Scientist: The target is an alphaproteobacterial protein containing a lysozyme inhibitor LprI-like N-terminal domain. Its sequence, possibly just one domain, is: MRGLLVAALILPWPAMAQNLVFDIAPVETCLATGGGQMCPGLAAEACINATSDGYTTVGMGACTDYERAVWDRWLNEEYQALMIKLKAQDAEAMSYAPKQADALREMQRAWIGFRDAKCAYVASQWGGGTGAGPASVSCHLHETASQLFYLQSSQFGE

The starting design is an 82-residue minibinder: DFDDLSAAEFFMRMLARLMAKHLKKQKKKNGDDDDDDDDDDDIKKAKTMAKLMPSYFREHPDATFEEAMEGVLKAYDKKQAQ

Modelled complex:
Amino acid sequence: MRGLLVAALILPWPAMAQNLVFDIAPVETCLATGGGQMCPGLAAEACINATSDGYTTVGMGACTDYERAVWDRWLNEEYQALMIKLKAQDAEAMSYAPKQADALREMQRAWIGFRDAKCAYVASQWGGGTGAGPASVSCHLHETASQLFYLQSSQFGE
Amino acid sequence: DFDDLSAAEFFMRMLARLMAKHLKKQKKKNGDDDDDDDDDDDIKKAKTMAKLMPSYFREHPDATFEEAMEGVLKAYDKKQAQ
Repeated sequence: MRGLLVAALILPWPAMAQNLVFDIAPVETCLATGGGQMCPGLAAEACINATSDGYTTVGMGACTDYERAVWDRWLNEEYQALMIKLKAQDAEAMSYAPKQADALREMQRAWIGFRDAKCAYVASQWGGGTGAGPASVSCHLHETASQLFYLQSSQFGE
Repeated sequence: DFDDLSAAEFFMRMLARLMAKHLKKQKKKNGDDDDDDDDDDDIKKAKTMAKLMPSYFREHPDATFEEAMEGVLKAYDKKQAQ
């Protein structure tokens, strides 16, 4: 009975994660020194150069996806903070005023759909070649970082 | 001012930087280090090579990016020799 292991649920990631040398620090340093729009992609590039198989289509895709995931987490954090702020503002507004939180949620839902379609179009330009994967993930990274910058600057009257 | 790169241009910029690093690595292997070649020519070459990558992958779908960079470099040099 003790030989029946459920450790198989953990195994899907080890082969992809074991060889990557990923660190978000290049992006964080760039942002801290005011690099803004120049910062996306810097950690992916560092990962590609530091990882022994980084220049493969799998390695480039994985390195880029790790940075994309960091931007996604930062975007979700900004969205949630903004949502809390807008809900508080909506609660104090006149009853006939449009709900800002609802508008933000609808905009973000539409943006997700557009991002996915846009990145599918970008990837299609690579034909059926294995370079389409890194191109798609790179598109997702760029679009996610751009949306974060937009949400951070979207309010008037701070 | 907002610097809007298209998603395609973003990936091409990343490839160009990786390509430029690859070209410097090739110069070092050939013992051509410390040559004061202007970085502008290397950057222009790297940008041109990056633009050839999608068609190279369509013709060689199983290539690695390193193999594709070498193949594009060879094709670029062949055209310049004409």

Where does it sit?

Colleague: Across several target helices and loops, including nonpolar I48, M60 and P134, aromatic Y55 and W126, and polar E45, T57 and T130. The binder covers this site with three helices and the loop between helices 2 and 3. All structures and binding effects here are model predictions, not experimental findings.

Scientist: Does F57M in the binder improve recognition of the target?

Colleague: No, predicted recognition worsens, so the starting design remains the parent, the one each mutation is made on. In helix 2, binder F57 rests against the target's T57, W126 and G131. Methionine keeps W126 and G131 but trades T57 for T130. Its flexible chain may be more costly to hold in place.

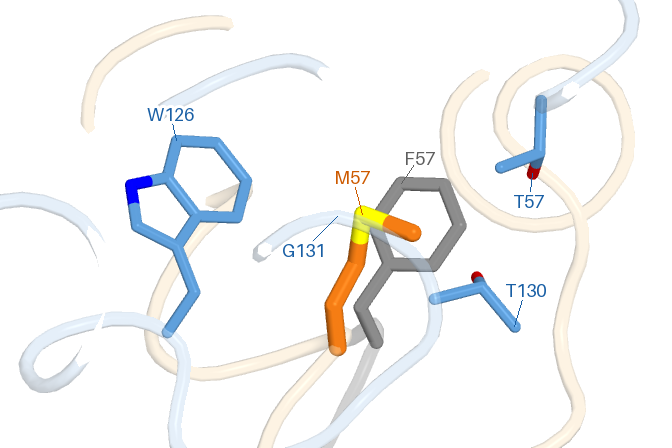
F57M beside target T57, W126, T130 and G131, with the old side chain gray, the new one orange and target residues blue. Here and below, any dashes link polar atoms that lie close in one sampled model; only those that persist from model to model count as bonds in the text.

Scientist: What's A63R likely to do to binding?

Colleague: Likely nothing, and the parent stays. This loop alanine only grazes target T57 and T130. The arginine mutant hydrogen-bonds to T130 through its backbone, while binder F65 loses a backbone hydrogen bond with target Y55, so the changes may cancel.

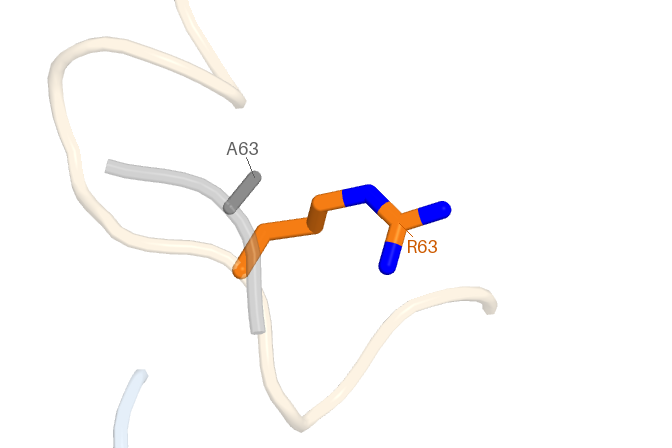
A63R, with no target residue near enough to be drawn.

Scientist: Does D3K/F10S/T64D weaken the interaction?

Colleague: No, the modelled interaction tightens, and this mutant becomes the parent. Binder T64 has no stable contact, whereas D64 lies against target T56 and T57 and hydrogen-bonds to T57's side chain and backbone, good partners for a carboxylate. F10S gives up target P40, S138 and L141, keeping H142, and D3K loses a faint touch on target Q37. Backbone hydrogen bonds also rearrange. The aspartate is a plausible contributor, but the three mutations arrive together, so none can take the credit.

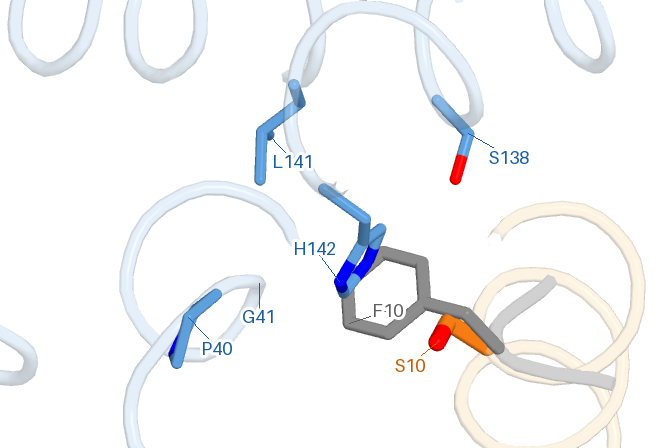
F10S with target P40, G41, S138, L141 and H142.

Scientist: Is the L18Y mutant a stronger binder?

Colleague: No, it's predicted to be weaker, so it is dropped. From helix 1, leucine reaches the target's E45, I48 and Y55; tyrosine keeps only Y55. Nearby, binder K21 loses target N49. The larger, rigid ring probably fits this space poorly.

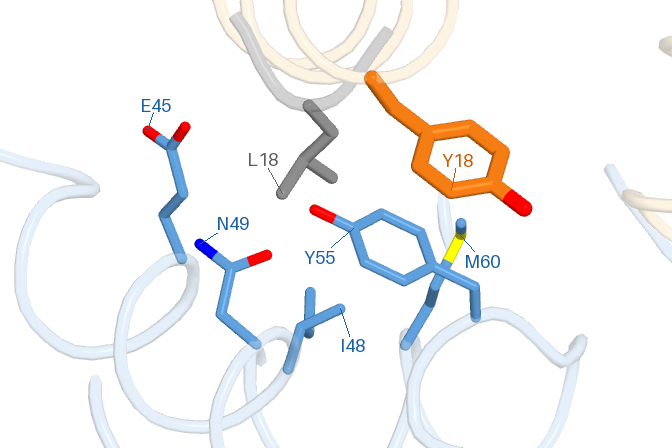
L18Y among target E45, I48, N49, Y55 and M60.

Scientist: What happens to binding if we go with F65L?

Colleague: Computed binding gets weaker, so F65 stays. At the start of helix 3, its ring touches target T57, M60, W126, G131 and P134. Leucine meets Y55, T56 and M60 instead, and the backbone hydrogen bond to T57 disappears. It seems unable to fill the space as the ring does.

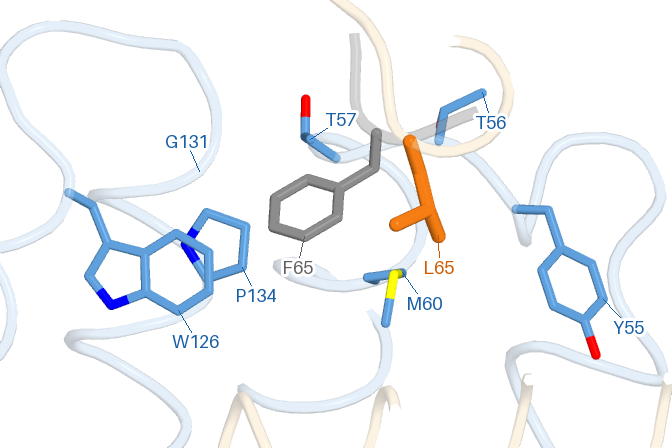
F65L with target Y55, T56, T57, M60, W126, G131 and P134.

Scientist: What does D64L do to affinity for the target?

Colleague: It reduces predicted affinity, and the parent keeps D64. Leucine's side chain cannot replace aspartate's hydrogen bonds to target T57, and it finds no lasting contact. Binder F65 also loses its backbone bond to T57. This single mutation supports the idea that the aspartate helps anchor the loop.

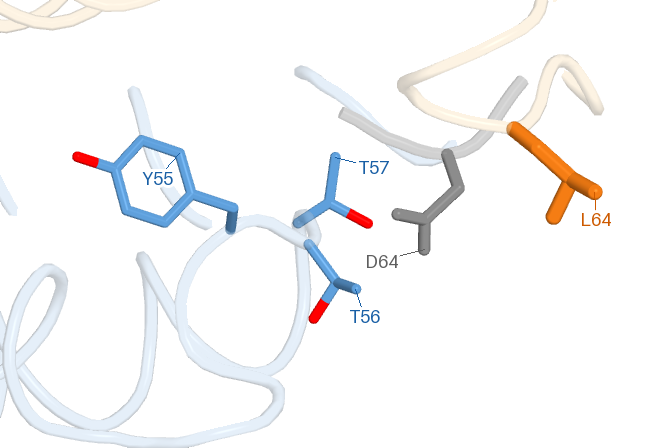
D64L beside target Y55, T56 and T57.

Scientist: Does F11Y confer improved recognition of the target?

Colleague: Yes, modelled recognition improves, making this the new parent. Both rings lie against target M60, W126, P134, A135 and S138, and no hydrogen bond to the target appears for the added hydroxyl. Elsewhere, binder L5, A7 and L18 gain target M38, E143 and M60 respectively, while binder F65 loses target G131. Helix 1 may settle more favorably, though tyrosine's own contacts don't explain the gain.

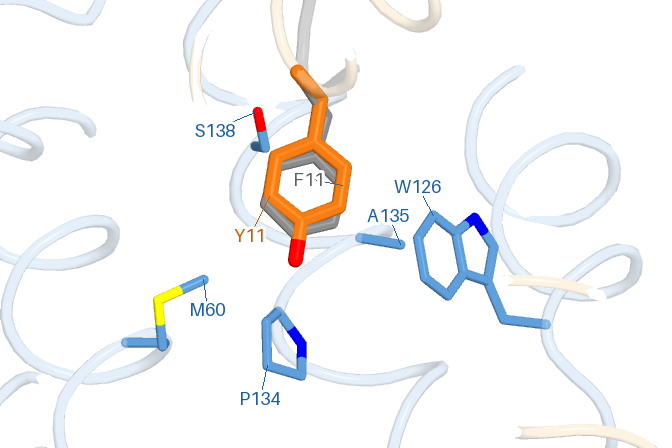
F11Y against target M60, W126, P134, A135 and S138.

Scientist: What's R17M/F65Q/E66K likely to do to binding?

Colleague: Likely diminish it greatly, so the parent stands. Binder M17 still touches target E45 but cannot form arginine's salt bridge. Binder Q65 adds hydrogen bonds to target T57 and T130, and K66 adds a backbone bond with target Y55. These apparently fail to make up for losing a charge pair and an aromatic ring, although each mutation's share is unknown.

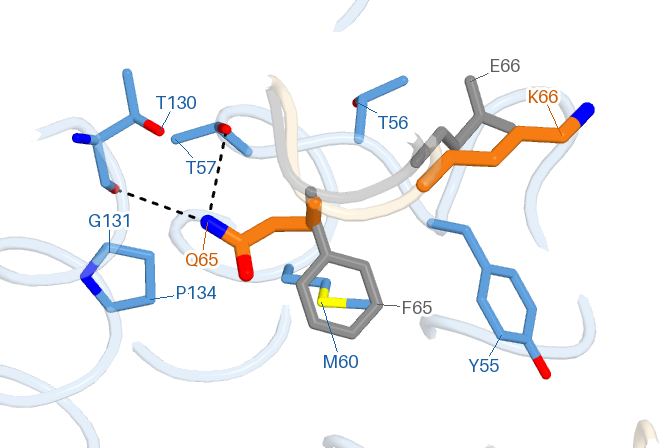
F65Q and E66K with target Y55, T56, T57, M60, T130, G131 and P134.

Scientist: Does M69F weaken the interaction between binder and target?

Colleague: Yes, it's predicted to, so M69 is retained. Either side chain reaches from helix 3 to target Y55, but in the mutant, binder Y11 loses target P134. The stiffer ring might shift the binder, though the contacts offer little explanation.

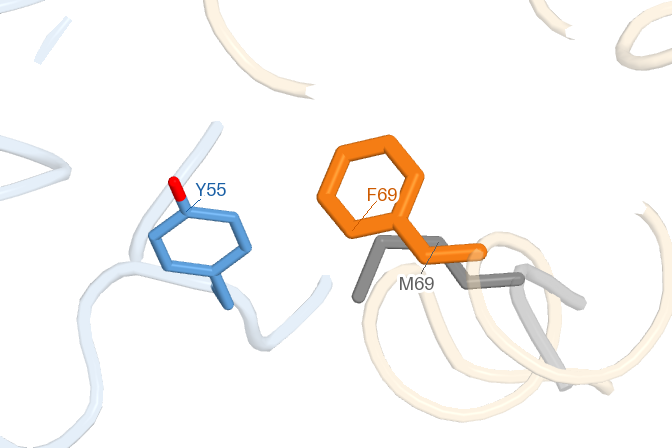
M69F next to target Y55.

Scientist: Is the L15G/L18A/D62E mutant a stronger binder?

Colleague: No, it's computed to be far weaker and is set aside. It has no reliable placement on the target, so only the old contacts can guide us. Binder L15 touches target W126, L18 touches target I48, Y55 and M60, and D62 just brushes target T130. Shrinking both leucines removes nonpolar surface, and glycine can destabilize a helix. Both are plausible causes, but this mutant isolates neither.

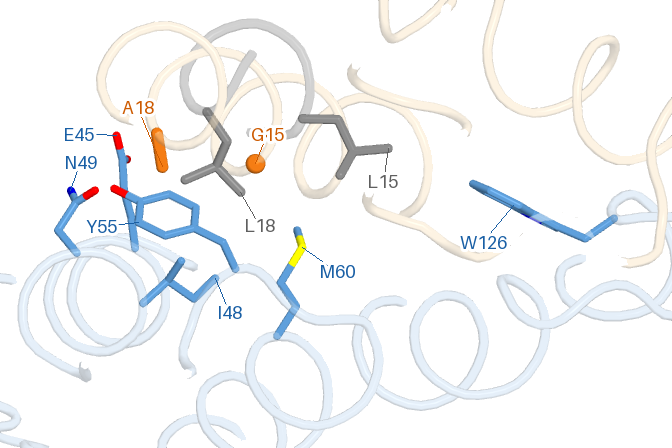
L18A and L15G with target E45, I48, N49, Y55, M60 and W126.

Scientist: What happens to binding with F57L?

Colleague: It improves in the prediction, and this mutant takes over as parent. Leucine keeps phenylalanine's contact with target W126 and gives up G131, so added contact isn't the reason. Since methionine fares worse on the starting design, smaller size alone seems insufficient. A compact, branched side chain may sit more comfortably beside the tryptophan.

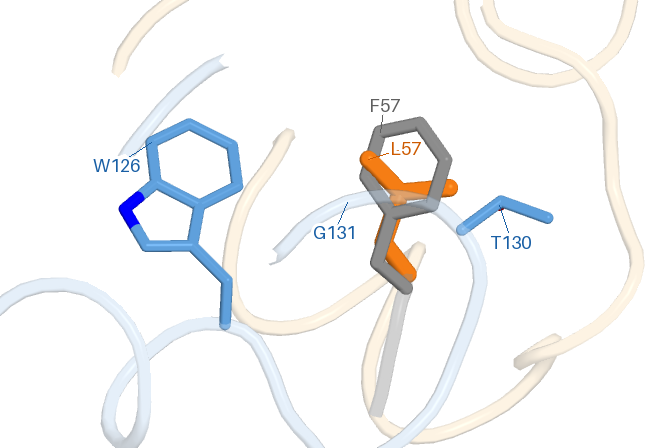
F57L near target W126, T130 and G131.

Scientist: What does L15F do to affinity?

Colleague: It lowers the expected affinity, so L15 stays. Leucine touches just target W126, while phenylalanine also reaches M60, P134, A135 and S138. But binder Y11 already occupies that patch, and it now loses M60 and P134. The two rings probably compete for the same surface.

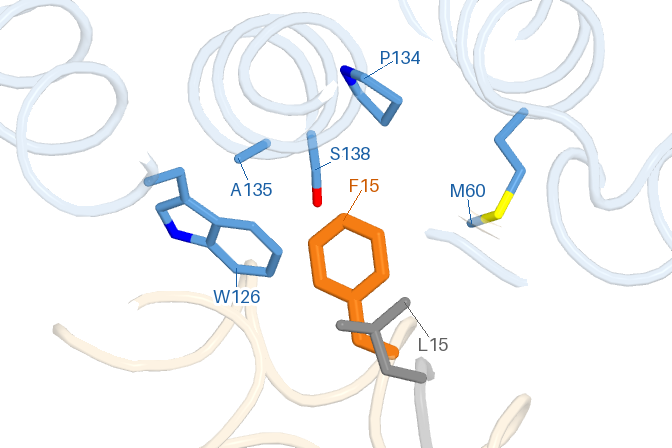
L15F with target M60, W126, P134, A135 and S138.

Scientist: Does F65M improve recognition?

Colleague: No, predicted recognition worsens sharply, and the parent is unchanged. Binder F65 presses against target Y55 and M60, with its backbone hydrogen-bonded to target T57. The mutant's position is too uncertain to assign contacts. Methionine is nonpolar too, which suggests that the ring's shape and rigidity matter.

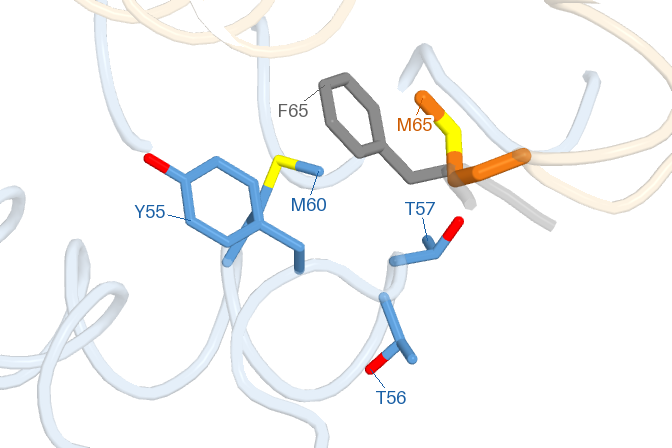
F65M with target Y55, T56, T57 and M60.

Scientist: What's A7V likely to do to binding?

Colleague: Likely very little, so it isn't adopted. Early in helix 1, alanine sits against target C139 and H142, whereas valine has no persistent partner. Those contacts may contribute little.

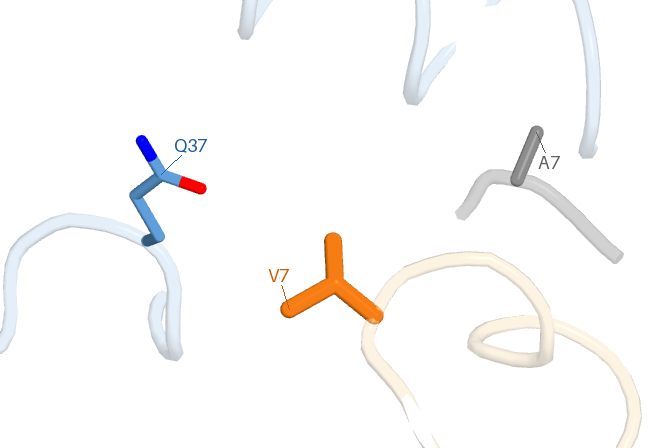
A7V near target Q37, with the old binder laid onto the new pose.

Scientist: On the current parent, does F65L weaken the interaction?

Colleague: Yes, and this time the predicted loss is large, so F65 stays. Leucine still touches target Y55 and M60 but loses the backbone hydrogen bond to T57. Binder L18 also loses target M60 and its backbone bond to Y55. With F11Y and F57L in place, the interface may depend more heavily on this ring.

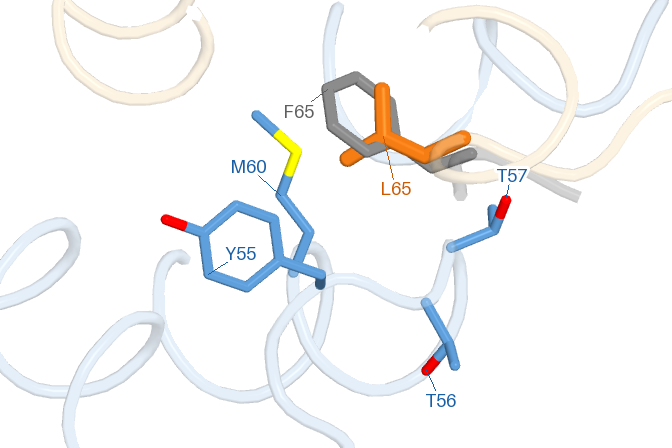
F65L beside target Y55, T56, T57 and M60.

Scientist: Is the L18P mutant a stronger binder?

Colleague: No, it's modelled as much weaker and is discarded. Leucine nestles against target I48, Y55 and M60, while the mutant has no dependable bound arrangement. Proline lacks both leucine's reach and the backbone amide hydrogen a helix needs, so it probably distorts helix 1 as well.

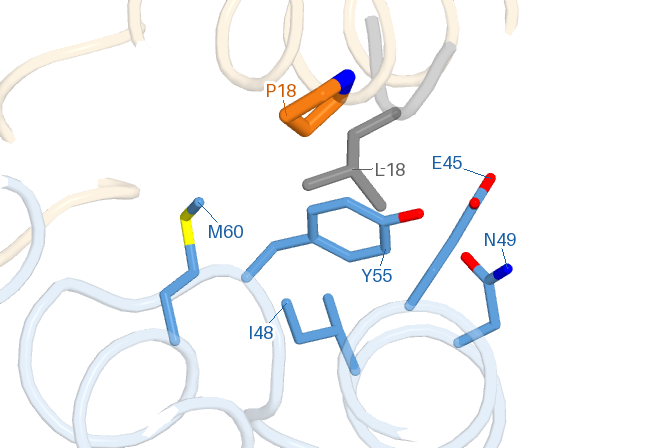
L18P among target E45, I48, N49, Y55 and M60.

Scientist: What happens to binding if we go with H22F?

Colleague: Nothing really; predicted binding is roughly unchanged, and H22 stays. Both helix 1 side chains only skim target Y55. Binder F65 loses its contact with Y55, without evident cost. Position 22 seems too peripheral for a more hydrophobic ring to help.

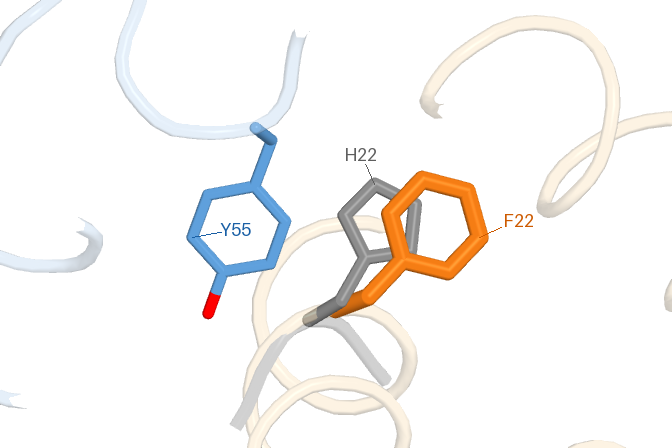
H22F near target Y55.

Scientist: What does D62E alone do to affinity?

Colleague: It leaves computed affinity about where it is, so the parent keeps D62. Either acidic side chain makes only glancing contact from the loop to target T130. That points toward L15G, L18A or both as the trouble in L15G/L18A/D62E, although the parent has since changed.

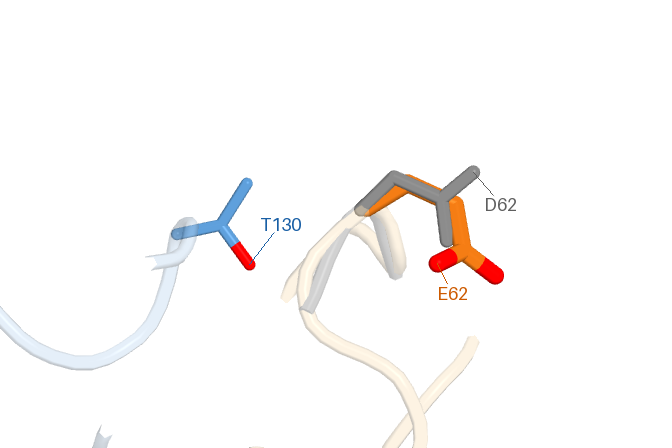
D62E near target T130.

Scientist: Which design is best overall?

Colleague: The one carrying D3K/F10S/F11Y/F57L/T64D, which is predicted to bind far better than the start and has a confidently modelled interface. Its sequence is: DFKDLSAAESYMRMLARLMAKHLKKQKKKNGDDDDDDDDDDDIKKAKTMAKLMPSYLREHPDADFEEAMEGVLKAYDKKQAQ

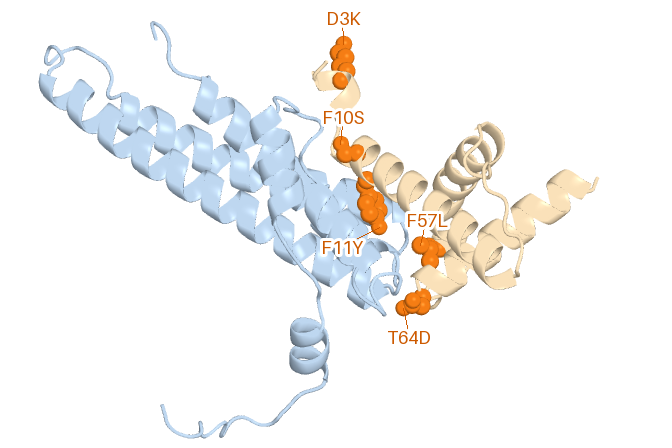
The whole final complex, with the target pale blue, the binder pale orange and side chains that differ from the start as orange spheres.

Scientist: So what does this target want from a binder?

Colleague: The predictions favor a closely fitted nonpolar face with polar anchors beside it. On the binder, that means tyrosine at 11 against the target's M60, W126 and P134, and phenylalanine at 65 against its Y55 and M60. Leucine is preferred at binder positions 15 and 57, beside target W126, and at 18, against target I48, Y55 and M60. Aspartate at 64 supplies hydrogen bonds to target T57, and methionine at 69 suits target Y55. Binder R17's salt bridge to target E45 looks worth keeping, though it is never changed alone. Binder positions 7, 22, 62 and 63 tolerate the mutations tried, without benefit.

The predictions argue against replacing the binder's F65, even with another nonpolar residue, or making position 64 hydrophobic. They also disfavor aromatic rings at 15, 18 and 69, methionine at 57, proline at 18, and shrinking the leucines at 15 and 18 together.